Designing an antibody Fv against elongation factor P

The surface this binder covers on elongation factor P, a bacterial translation factor, is made of beta strands and adjoining loops, with hydrophobic and charged side chains close together.

Target sequence: MISVTELRAGIVFEEKGQIYQVLSYEHIKMGRGSANIKVKVKNLLSGATINKSFISGARVNNIDLIKKDLQFLYKDPSARASTELSRMSSGQGLAYFMDPGNFEQVSISLSKLSGHEFLKEGDNFSLSFYNNEPLSLNLPSKIKFKVLETGPSVRGNTATNVFKDAILENGIKTKVPLFIKTGDSISIDTKTGAYTEKA

Starting Fv: VH: QITLKESGPTLVKPTQTLTLTCTVSGFSLTYYYIHWIRQPPGKALEWLGVIRKIGIKLYNAAFMSRLTITKDNSKNQVVLTMNNMDPVDTATYYCARSITRTTPLTYWGQGTLVTVSS VL: DIQMTQSPSSLSASVGDRVTITCKASQDISKYLAWYQQKPGKAPKLLIYDASTRKTGVPDRFSGSGYGTDFTFTISSLQPEDIATYFCQQHFSIPYTFGQGTKLEIK

Predicted structure:
């Protein structure tokens, strides 16, 4: 349990069976010893972003998540968690990871993994766990990708189309500047999916 | 230029083991999946299995007990081994490339006909 | 295993005709359907993937549509070089399965 006045970005707390991660906070002082704490939080179970308000005397049950670096193996859009199998007409599928230390595999619903489009096979990624259940994917702000396919590089005066399509090593598509070539490495912003720079 | 080429024996006796090699050019095996597919004469194509970027293999359950796929990235080769061949296994065998599991087979080899008979 | 049922099994048409081939999956495969062209003695060639996305370099007369279980492949104006067998493939779940093919001939 911690005071709501101690909430900062990154702190995780449990409330009424939900798990929230603080994204931002604001402390509003009312001038008579009372204050209002407003936080923007992500619900790690649903993926929703909401605002919550507390008075400064309130407390929350802060919890520690266990982070594990797991090797991403693959996605299967046809796979379903056993509890969902009979009721799902068309789900998002599962992602499969492996602990490189003990070779145990973990499957996680793609619906729980915001940012899963940036996963690269064979690479390690940080996942957060609570009570041995995977909750979220922890991506860096930028990830490097090799360009596997793109159009020709263009020089000179082609002012009307600055960007072209590219297919990256994990199969996703993005727009890249005309000077990018097949075989180049580029950085992608994991919040937007946009090209940021040649790596 | 991207190419895939299947090579190996064209005639195999029943019960023998078939070994086919897919040699690739114009791309690195480290970034792509290689599939094996066969087409019996006059029949639909059959997917046999795939070897992934990180060496994980997935097989069609109908062939799983007698099928092995391996690769050597430095030699640009993917090898299909199929044990206990039967005349019904007579087919043209293809290797083909994809970027991901859900991306279709963008490039195919020319295929090699394997006949299984006494 | 997901069965892919193609219709018709063979088709004759004249140059310039609109040609339509259908493919039905035995279960929901979302958008994960591809169309291939195979000429005699040649390897299959990818035309359409993800139901409607044309592979780079494929002529505009080839198109695809559908979602879920029912898919359609269309040649808007048949050309002499389009004589081939055409087949669909689901790439949704293993084993990846193919339609039996449609043999297209020119009258």
């Amino acid at each position: 349990m911690i005071s709501v006045t101690e909430l900062r970005a990154g702190i995780v707390f449990e409330e009424k069976g939900q798990i929230y991660q603080v994204l931002s906070y604001e402390h509003i002082k009312m001038g008579r010893g009372s204050a209002n704490i407003k936080v923007k939080v992500k619900n790690l179970l649903s993926g929703a972003t909401i605002n919550k308000s507390f008075i400064s005397g309130a407390r929350v049950n802060n919890i520690d998540l266990i982070k594990k670096d797991l090797q991403f193996l693959y996605k299967d859009p046809s796979a379903r968690a056993s509890t969902e199998l009979s009721r799902m007409s068309s789900g998002q599928g599962l992602a499969y990871f492996m602990d490189p230390g003990n070779f145990e595999q973990v499957s996680i619903s793609l619906s729980k993994l915001s940012g899963h489009e940036f996963l690269k096979e064979g690479d390690n990624f940080s996942l957060s766990f609570y009570n041995n259940e995977p909750l979220s994917l922890n991506l860096p702000s930028k990830i490097k990708f090799k360009v596997l396919e793109t159009g020709p590089s263009v020089r000179g005066n082609t002012a009307t189309n600055v960007f072209k399509d590219a297919i990256l090593e994990n199969g996703i598509k993005t727009k890249v500047p005309l000077f990018i070539k097949t075989g180049d490495s580029i950085s992608i912003d994991t919040k937007t999916g946009a090209y940021t720079e040649k790596a | 230029q991207i190419t895939l080429k299947e090579s190996g024996p064209t005639l195999v006796k029943p019960t023998q083991t078939l070994t086919l090699t897919c040699t690739v050019s114009g791309f690195s095996l480290t970034y792509y999946y290689i599939h094996w597919i066969r087409q019996p004469p006059g029949k639909a194509l059959e997917w046999l299995g795939v070897i992934r970027k990180i060496g994980i293999k997935l097989y069609n359950a109908a062939f799983m007990s007698r099928l092995t796929i391996t690769k050597d990235n430095s030699k640009n080769q993917v090898v299909l081994t199929m044990n206990n061949m039967d005349p019904v296994d007579t087919a043209t065998y293809y290797c083909a490339r994809s970027i991901t599991r859900t991306t279709p087979l963008t490039y195919w080899g020319q295929g090699t006909l394997v006949t299984v008979s006494s | 295993d997901i069965q892919m049922t193609q219709s018709p099994s063979s088709l004759s048409a004249s140059v310039g005709d609109r040609v339509t081939i259908t493919c039905k999956a035995s279960q929901d495969i979302s958008k994960y359907l591809a169309w291939y062209q195979q000429k005699p003695g040649k390897a299959p060639k990818l035309l359409i993937y993800d139901a409607s996305t044309r592979k780079t370099g494929v002529p505009d007369r080839f198109s695809g549509s559908g979602y879920g279980t029912d898919f359609t492949f269309t040649i808007s104006s048949l050309q002499p070089e389009d004589i081939a067998t055409y087949f669909c493939q689901q790439h949704f779940s293993i084993p990846y399965t193919f339609g039996q093919g449609t043999k297209l001939e020119i009258k």

All structures and binding effects here come from computation rather than experiment. Residues are numbered sequentially along each chain, not by an antibody scheme. The starting design cannot be placed reliably on the target, so its contacts are unknown.

Step 1. Q: How would you describe the impact on binding of light-chain p.Tyr32Val, in CDR-L1? A: Negative, the prediction says. A small branched side chain replaces the ring, but without a dependable pose the cause is unclear. The starting design stays.

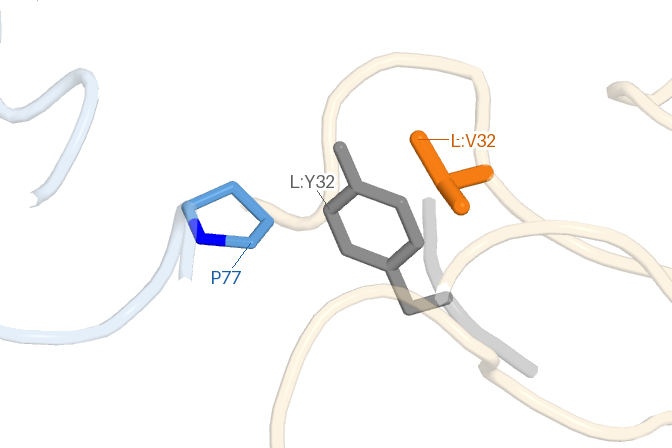
Light-chain p.Tyr32Val with target Pro77, showing the old side chain in gray, the new one in orange and the target in blue. Dashes in these pictures mark polar contacts in a single prediction; a bond that most other predictions lack is treated as absent in the text.

Step 2. Q: How would you characterise the effect of heavy-chain p.Ile99Pro, in CDR-H3? A: Unfavourable: predicted binding suffers, and isoleucine stays. The pose remains uncertain, though proline may restrict the loop's backbone.

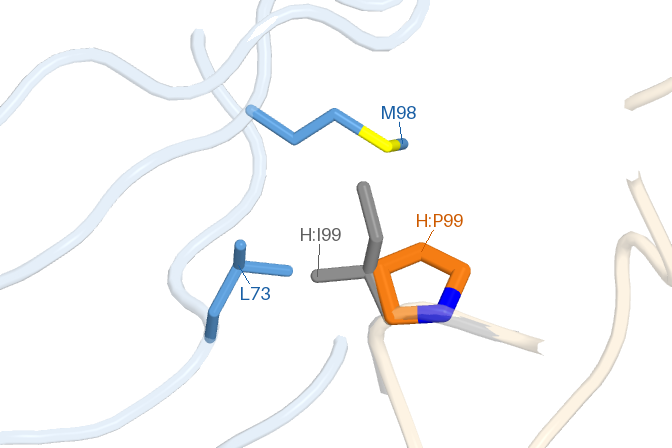
Heavy-chain p.Ile99Pro with target Leu73 and Met98, the old binder laid onto the new pose.

Step 3. Q: What does heavy-chain p.Tyr31Leu + p.Ile99Val + light-chain p.Phe92Glu, in CDR-H1, H3 and L3, do to affinity? A: Lowers it, as modelled, so the set is dropped. Two aromatic rings go at once, and no trustworthy contacts show which substitution matters.

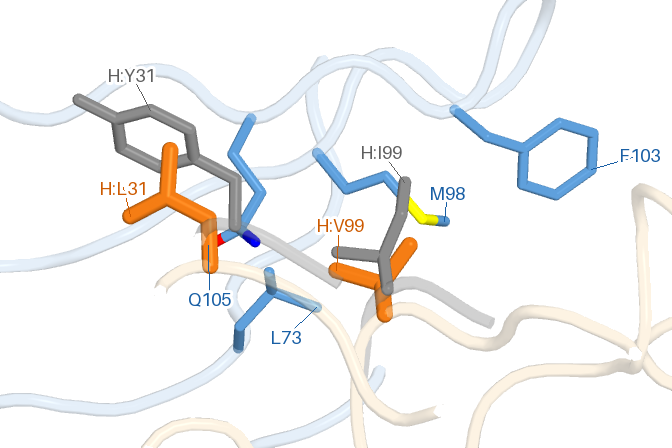
Heavy-chain p.Tyr31Leu + p.Ile99Val with target Leu73, Met98, Phe103 and Gln105, the old binder laid onto the new pose.

Step 4. Q: Does light-chain p.Phe92Thr, in CDR-L3, enhance affinity over the best design so far? A: No, predicted affinity is diminished, and phenylalanine stays. Placement is unresolved, but this lone substitution suggests the large hydrophobic side chain is useful.

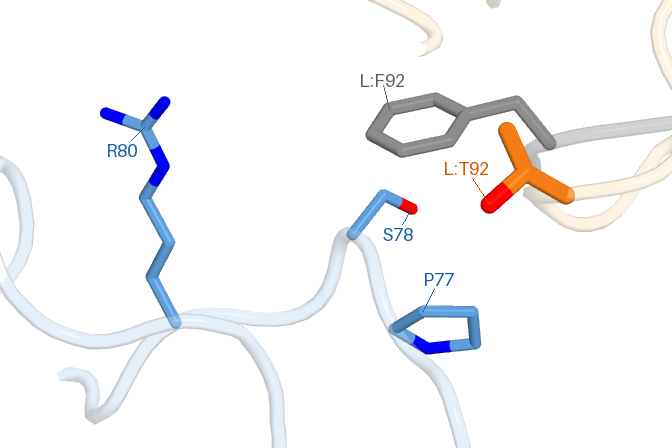
Light-chain p.Phe92Thr with target Pro77, Ser78 and Arg80.

Step 5. Q: What is the impact of heavy-chain p.Tyr31Asn + p.Thr100Ser + light-chain p.Tyr32Phe, in CDR-H1, H3 and L1? A: Negative, by computation, and none is kept. All three side chains shrink, with no reliable pose to explain the loss.

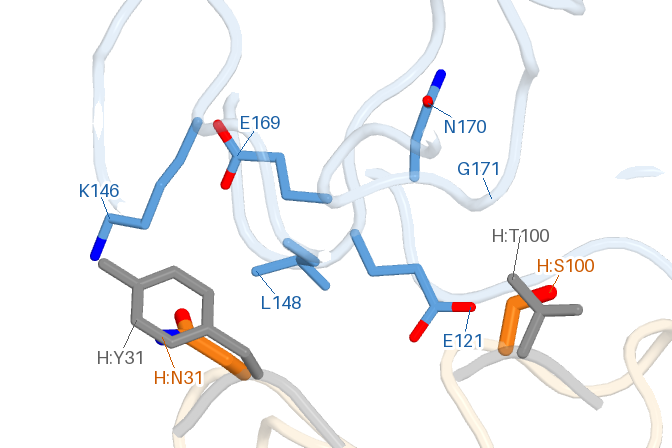
Heavy-chain p.Tyr31Asn + p.Thr100Ser with target residues including Lys146, Leu148, Glu169 and Asn170.

Step 6. Q: How would you characterise heavy-chain p.Thr100Glu + light-chain p.Asp28Met + p.Tyr32Trp, in CDR-H3 and L1? A: Neutral: modelled binding is about the same, and the starting design stays. The substitutions may be tolerated or may offset one another; their contacts are unknown.

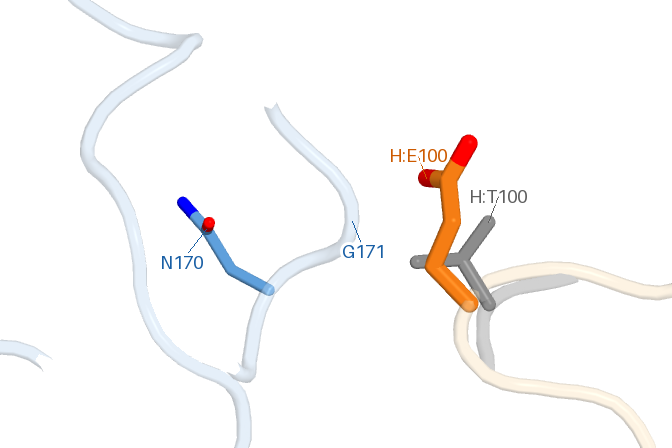
Heavy-chain p.Thr100Glu with target Asn170 and Gly171.

Step 7. Q: What does heavy-chain p.Tyr32Phe + p.Ile99Tyr + light-chain p.Asp28Pro, in CDR-H1, H3 and L1, do to affinity? A: It is expected to lower it, and is discarded. The variant finds no settled position, leaving the cause open.

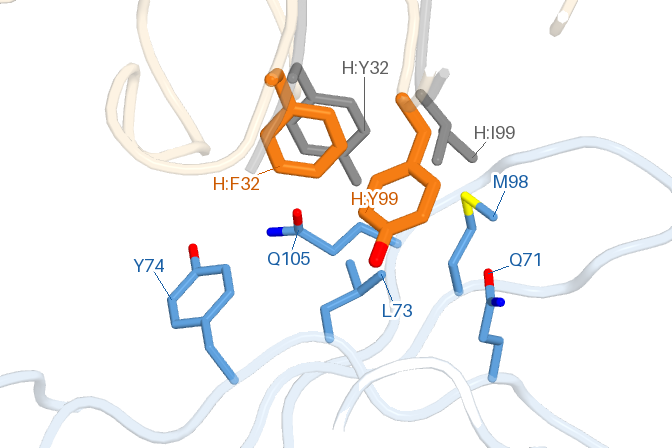
Heavy-chain p.Tyr32Phe + p.Ile99Tyr with target residues including Leu73, Tyr74 and Met98, the old binder laid onto the new pose.

Step 8. Q: Does light-chain p.Phe92Gln, in CDR-L3, give enhanced affinity? A: No, computed affinity is diminished, so it is dropped. Contacts remain uncertain, but as with threonine, a polar side chain seems a poor replacement for this ring.

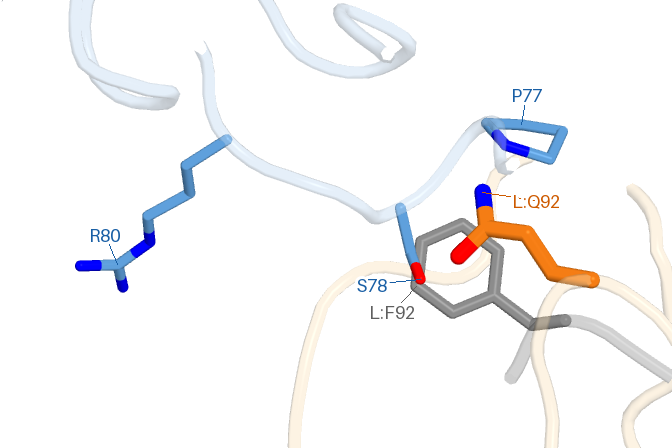
Light-chain p.Phe92Gln with target Pro77, Ser78 and Arg80.

Step 9. Q: How would you describe the impact of heavy-chain p.Tyr32Arg + p.Tyr33Met + light-chain p.Phe92Pro, in CDR-H1 and L3? A: Negative, in the prediction, and the starting design stands. Removing three aromatic rings may cost packing surface, though no credible pose confirms this.

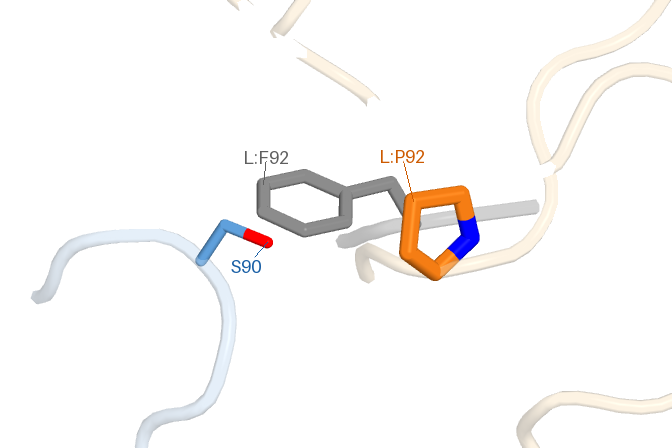
Light-chain p.Phe92Pro with target Ser90, the old binder laid onto the new pose.

Step 10. Q: How would you characterise light-chain p.Tyr96Trp, in CDR-L3? A: Favourable: predicted binding improves, making this the best design so far. The Fv now has a defined pose, yet the tryptophan makes no consistent contact with the target. Its larger ring may support the binding loops or the pairing of the two chains.

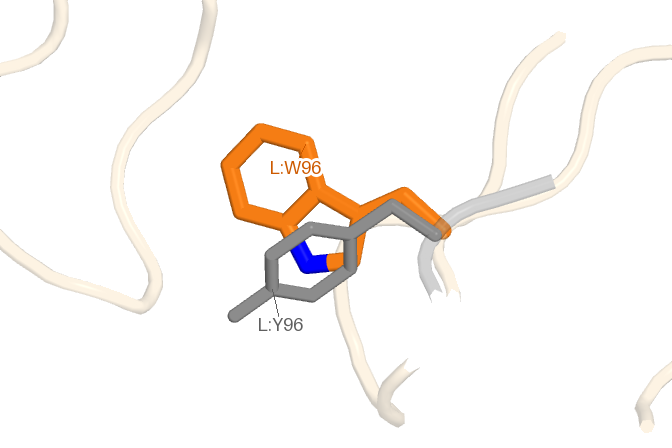
Light-chain p.Tyr96Trp, with no target residue close enough to be drawn.

Step 11. Q: In CDR-L3, light-chain Phe92 rests against target Pro77 and Ser78, while light-chain Ser93 just grazes that serine. What is the impact of light-chain p.Phe92Tyr + p.Ser93Leu? A: Strongly negative, as predicted for this pair, which is dropped. The pose becomes unreliable. The added hydroxyl or the bulkier leucine may disturb the fit against the target loop.

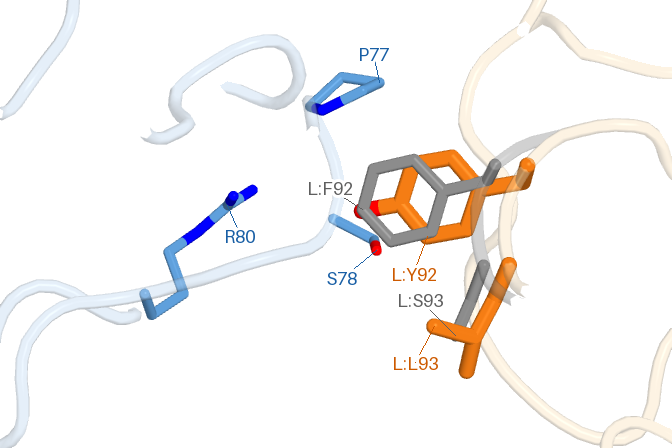
Light-chain p.Phe92Tyr + p.Ser93Leu with target Pro77, Ser78 and Arg80.

Step 12. Q: Light-chain Tyr49, in the framework, has no lasting target contact, while light-chain Phe92 meets target Pro77 and Ser78. Does light-chain p.Tyr49Phe + p.Phe92Arg enhance affinity? A: No, modelled affinity is greatly diminished, and neither is kept. Placement is again uncertain. Exchanging a packed ring for a charge is the likelier cause, although this step does not isolate it.

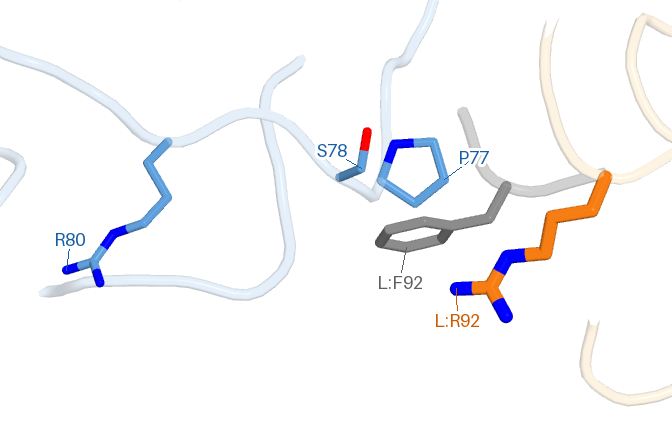
Light-chain p.Phe92Arg with target Pro77, Ser78 and Arg80.

Step 13. Q: Heavy-chain Tyr31, in CDR-H1, lies against target Lys146, Leu148 and Glu169, and heavy-chain Arg97, in CDR-H3, forms a salt bridge with target Glu149. How would you describe the impact of heavy-chain p.Tyr31Asp + p.Arg97Leu? A: Positive, by prediction, and both are carried forward. The aspartate still touches target Lys146 and Leu148 and adds a salt bridge to the lysine. The new leucine has no regular target contact, while heavy-chain Thr100 now meets target Asn170. The new charge pair may outweigh the lost one, or CDR-H3 may sit better; neither substitution can be credited alone.

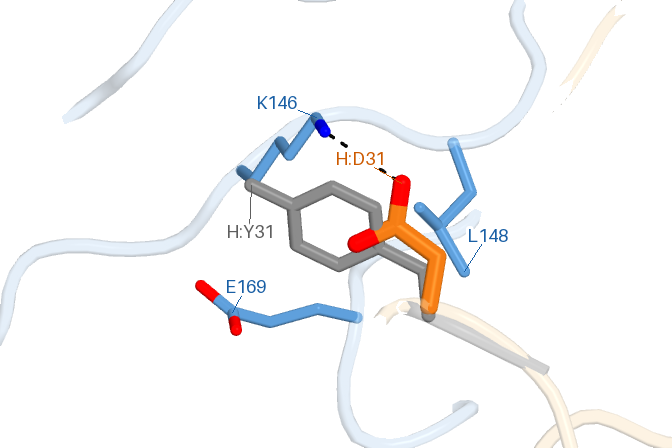
Heavy-chain p.Tyr31Asp with target Lys146, Leu148 and Glu169.

Step 14. Q: Heavy-chain Ile99 contacts target Leu148 and Gly171, and light-chain Tyr32 leans on target Pro77. How would you characterise heavy-chain p.Ile99Trp + light-chain p.Tyr32Asn? A: Very unfavourable: computed binding suffers badly, and the pair is discarded. No dependable pose remains. Tryptophan may crowd one patch, or asparagine may give up the ring's packing at the other.

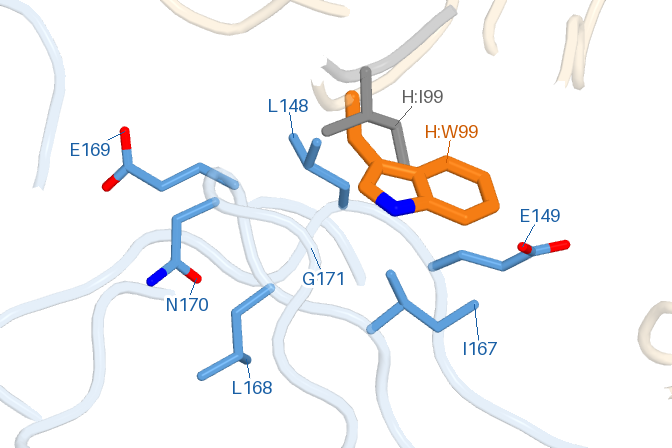
Heavy-chain p.Ile99Trp with target Leu148, Glu149 and Ile167 through Gly171.

Step 15. Q: Heavy-chain Thr106 (CDR-H3) and light-chain Ile29 (CDR-L1) and Lys55 (CDR-L2) make no persistent target contacts. What does heavy-chain p.Thr106Ser + light-chain p.Ile29Val + p.Lys55His do to affinity? A: Raises it, as modelled, and all three are kept. Only the histidine reaches the target, brushing Glu149, so contacts do little to explain the gain.

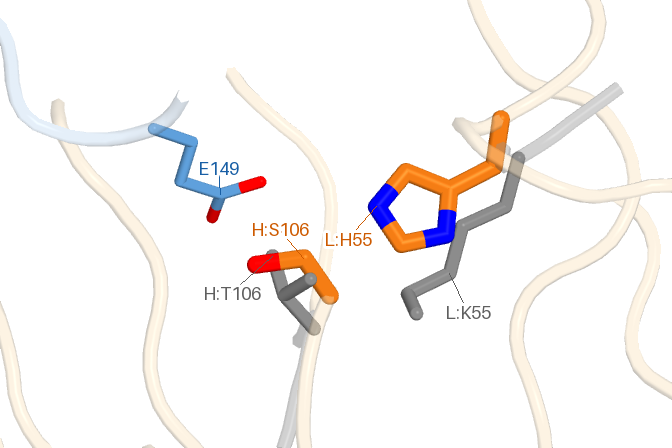
Heavy-chain p.Thr106Ser + light-chain p.Lys55His with target Glu149.

Step 16. Q: Heavy-chain Arg52, in CDR-H2, sits against target Tyr74. Does heavy-chain p.Arg52Leu enhance affinity over the best design so far? A: Yes, predicted affinity is enhanced, and the substitution is kept. Leucine retains that contact, heavy-chain Ile54 now reaches target Leu73, and heavy-chain Ile56 reaches target Leu73 and Tyr74. Meanwhile, heavy-chain Ile99 leaves target Gly171, and heavy-chain Tyr107 loses its hydrogen bond and packing with target Glu149. Removing the charge probably lets a hydrophobic cluster form that outweighs these losses.

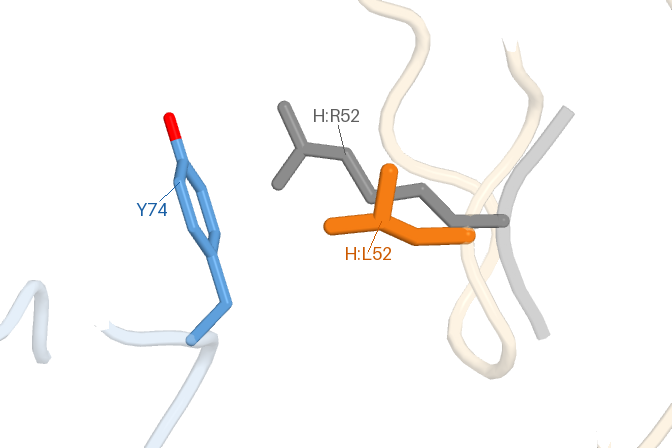
Heavy-chain p.Arg52Leu with target Tyr74.

Step 17. Q: Heavy-chain Tyr32 touches target Leu148, and heavy-chain Tyr33 packs and hydrogen-bonds with target Glu121. Light-chain Phe92 covers target Pro77 and Ser78, with a backbone hydrogen bond to the serine. What is the impact of heavy-chain p.Tyr32Arg + p.Tyr33Phe + light-chain p.Phe92Pro? A: Strongly negative, by computation, and the set is dropped. The pose is no longer trustworthy. Any of the three could contribute: arginine brings charge to a hydrophobic contact, phenylalanine lacks the hydrogen-bonding hydroxyl, and proline removes an aromatic ring while constraining the backbone.

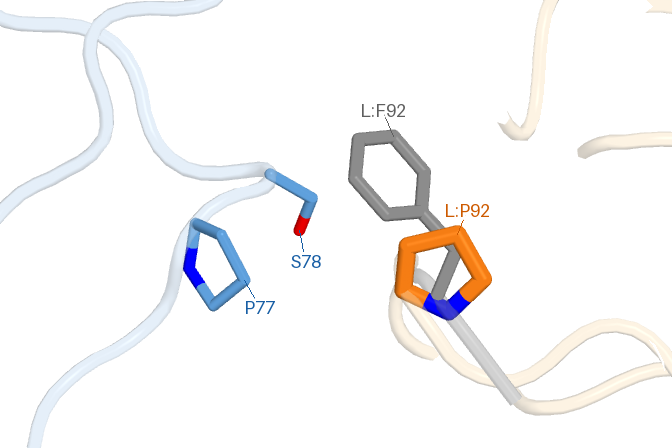
Light-chain p.Phe92Pro with target Pro77 and Ser78, the variant laid onto the earlier design's pose.

The best design overall comes from step 16 and is predicted to bind far better than the start, with a confidently modelled interface. It carries heavy-chain p.Tyr31Asp + p.Arg52Leu + p.Arg97Leu + p.Thr106Ser and light-chain p.Ile29Val + p.Lys55His + p.Tyr96Trp.

Final Fv: VH: QITLKESGPTLVKPTQTLTLTCTVSGFSLTDYYIHWIRQPPGKALEWLGVILKIGIKLYNAAFMSRLTITKDNSKNQVVLTMNNMDPVDTATYYCALSITRTTPLSYWGQGTLVTVSS VL: DIQMTQSPSSLSASVGDRVTITCKASQDVSKYLAWYQQKPGKAPKLLIYDASTRHTGVPDRFSGSGYGTDFTFTISSLQPEDIATYFCQQHFSIPWTFGQGTKLEIK

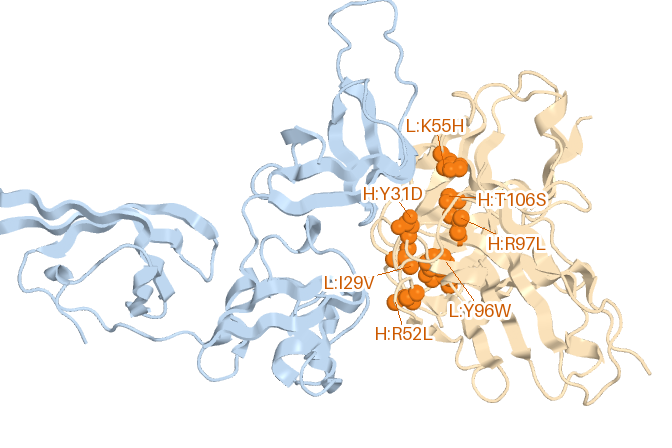
The final complex, with the target in pale blue, the binder in pale orange and side chains that differ from the start as orange spheres.

For this target, the predictions favour hydrophobic packing bordered by matched polar groups. Heavy-chain Leu52, Ile54, Ile56 and Leu58 form an aliphatic patch over target Leu73 and Tyr74. Heavy-chain Tyr32 and Ile99 cover target Leu148, while heavy-chain Asp31 pairs with target Lys146 despite the like charge of target Glu169 nearby. Light-chain Tyr32 and Phe92 supply aromatic rings at target Pro77, joined by heavy-chain Thr102.

Among the polar contacts, heavy-chain Tyr33 hydrogen-bonds to target Glu121, and heavy-chain Lys53 to the backbone of target Glu169. Heavy-chain Arg101, never varied, forms a salt bridge with target Asp76 and a hydrogen bond with target Ser78. Behind the interface, light-chain position 96 favours tryptophan over tyrosine.

The predictions argue against arginine at heavy-chain position 52, replacing light-chain Phe92 or heavy-chain Ile99, and removing the ring of light-chain Tyr32. They also favour keeping heavy-chain Tyr32 and Tyr33, although that evidence comes only from combined substitutions.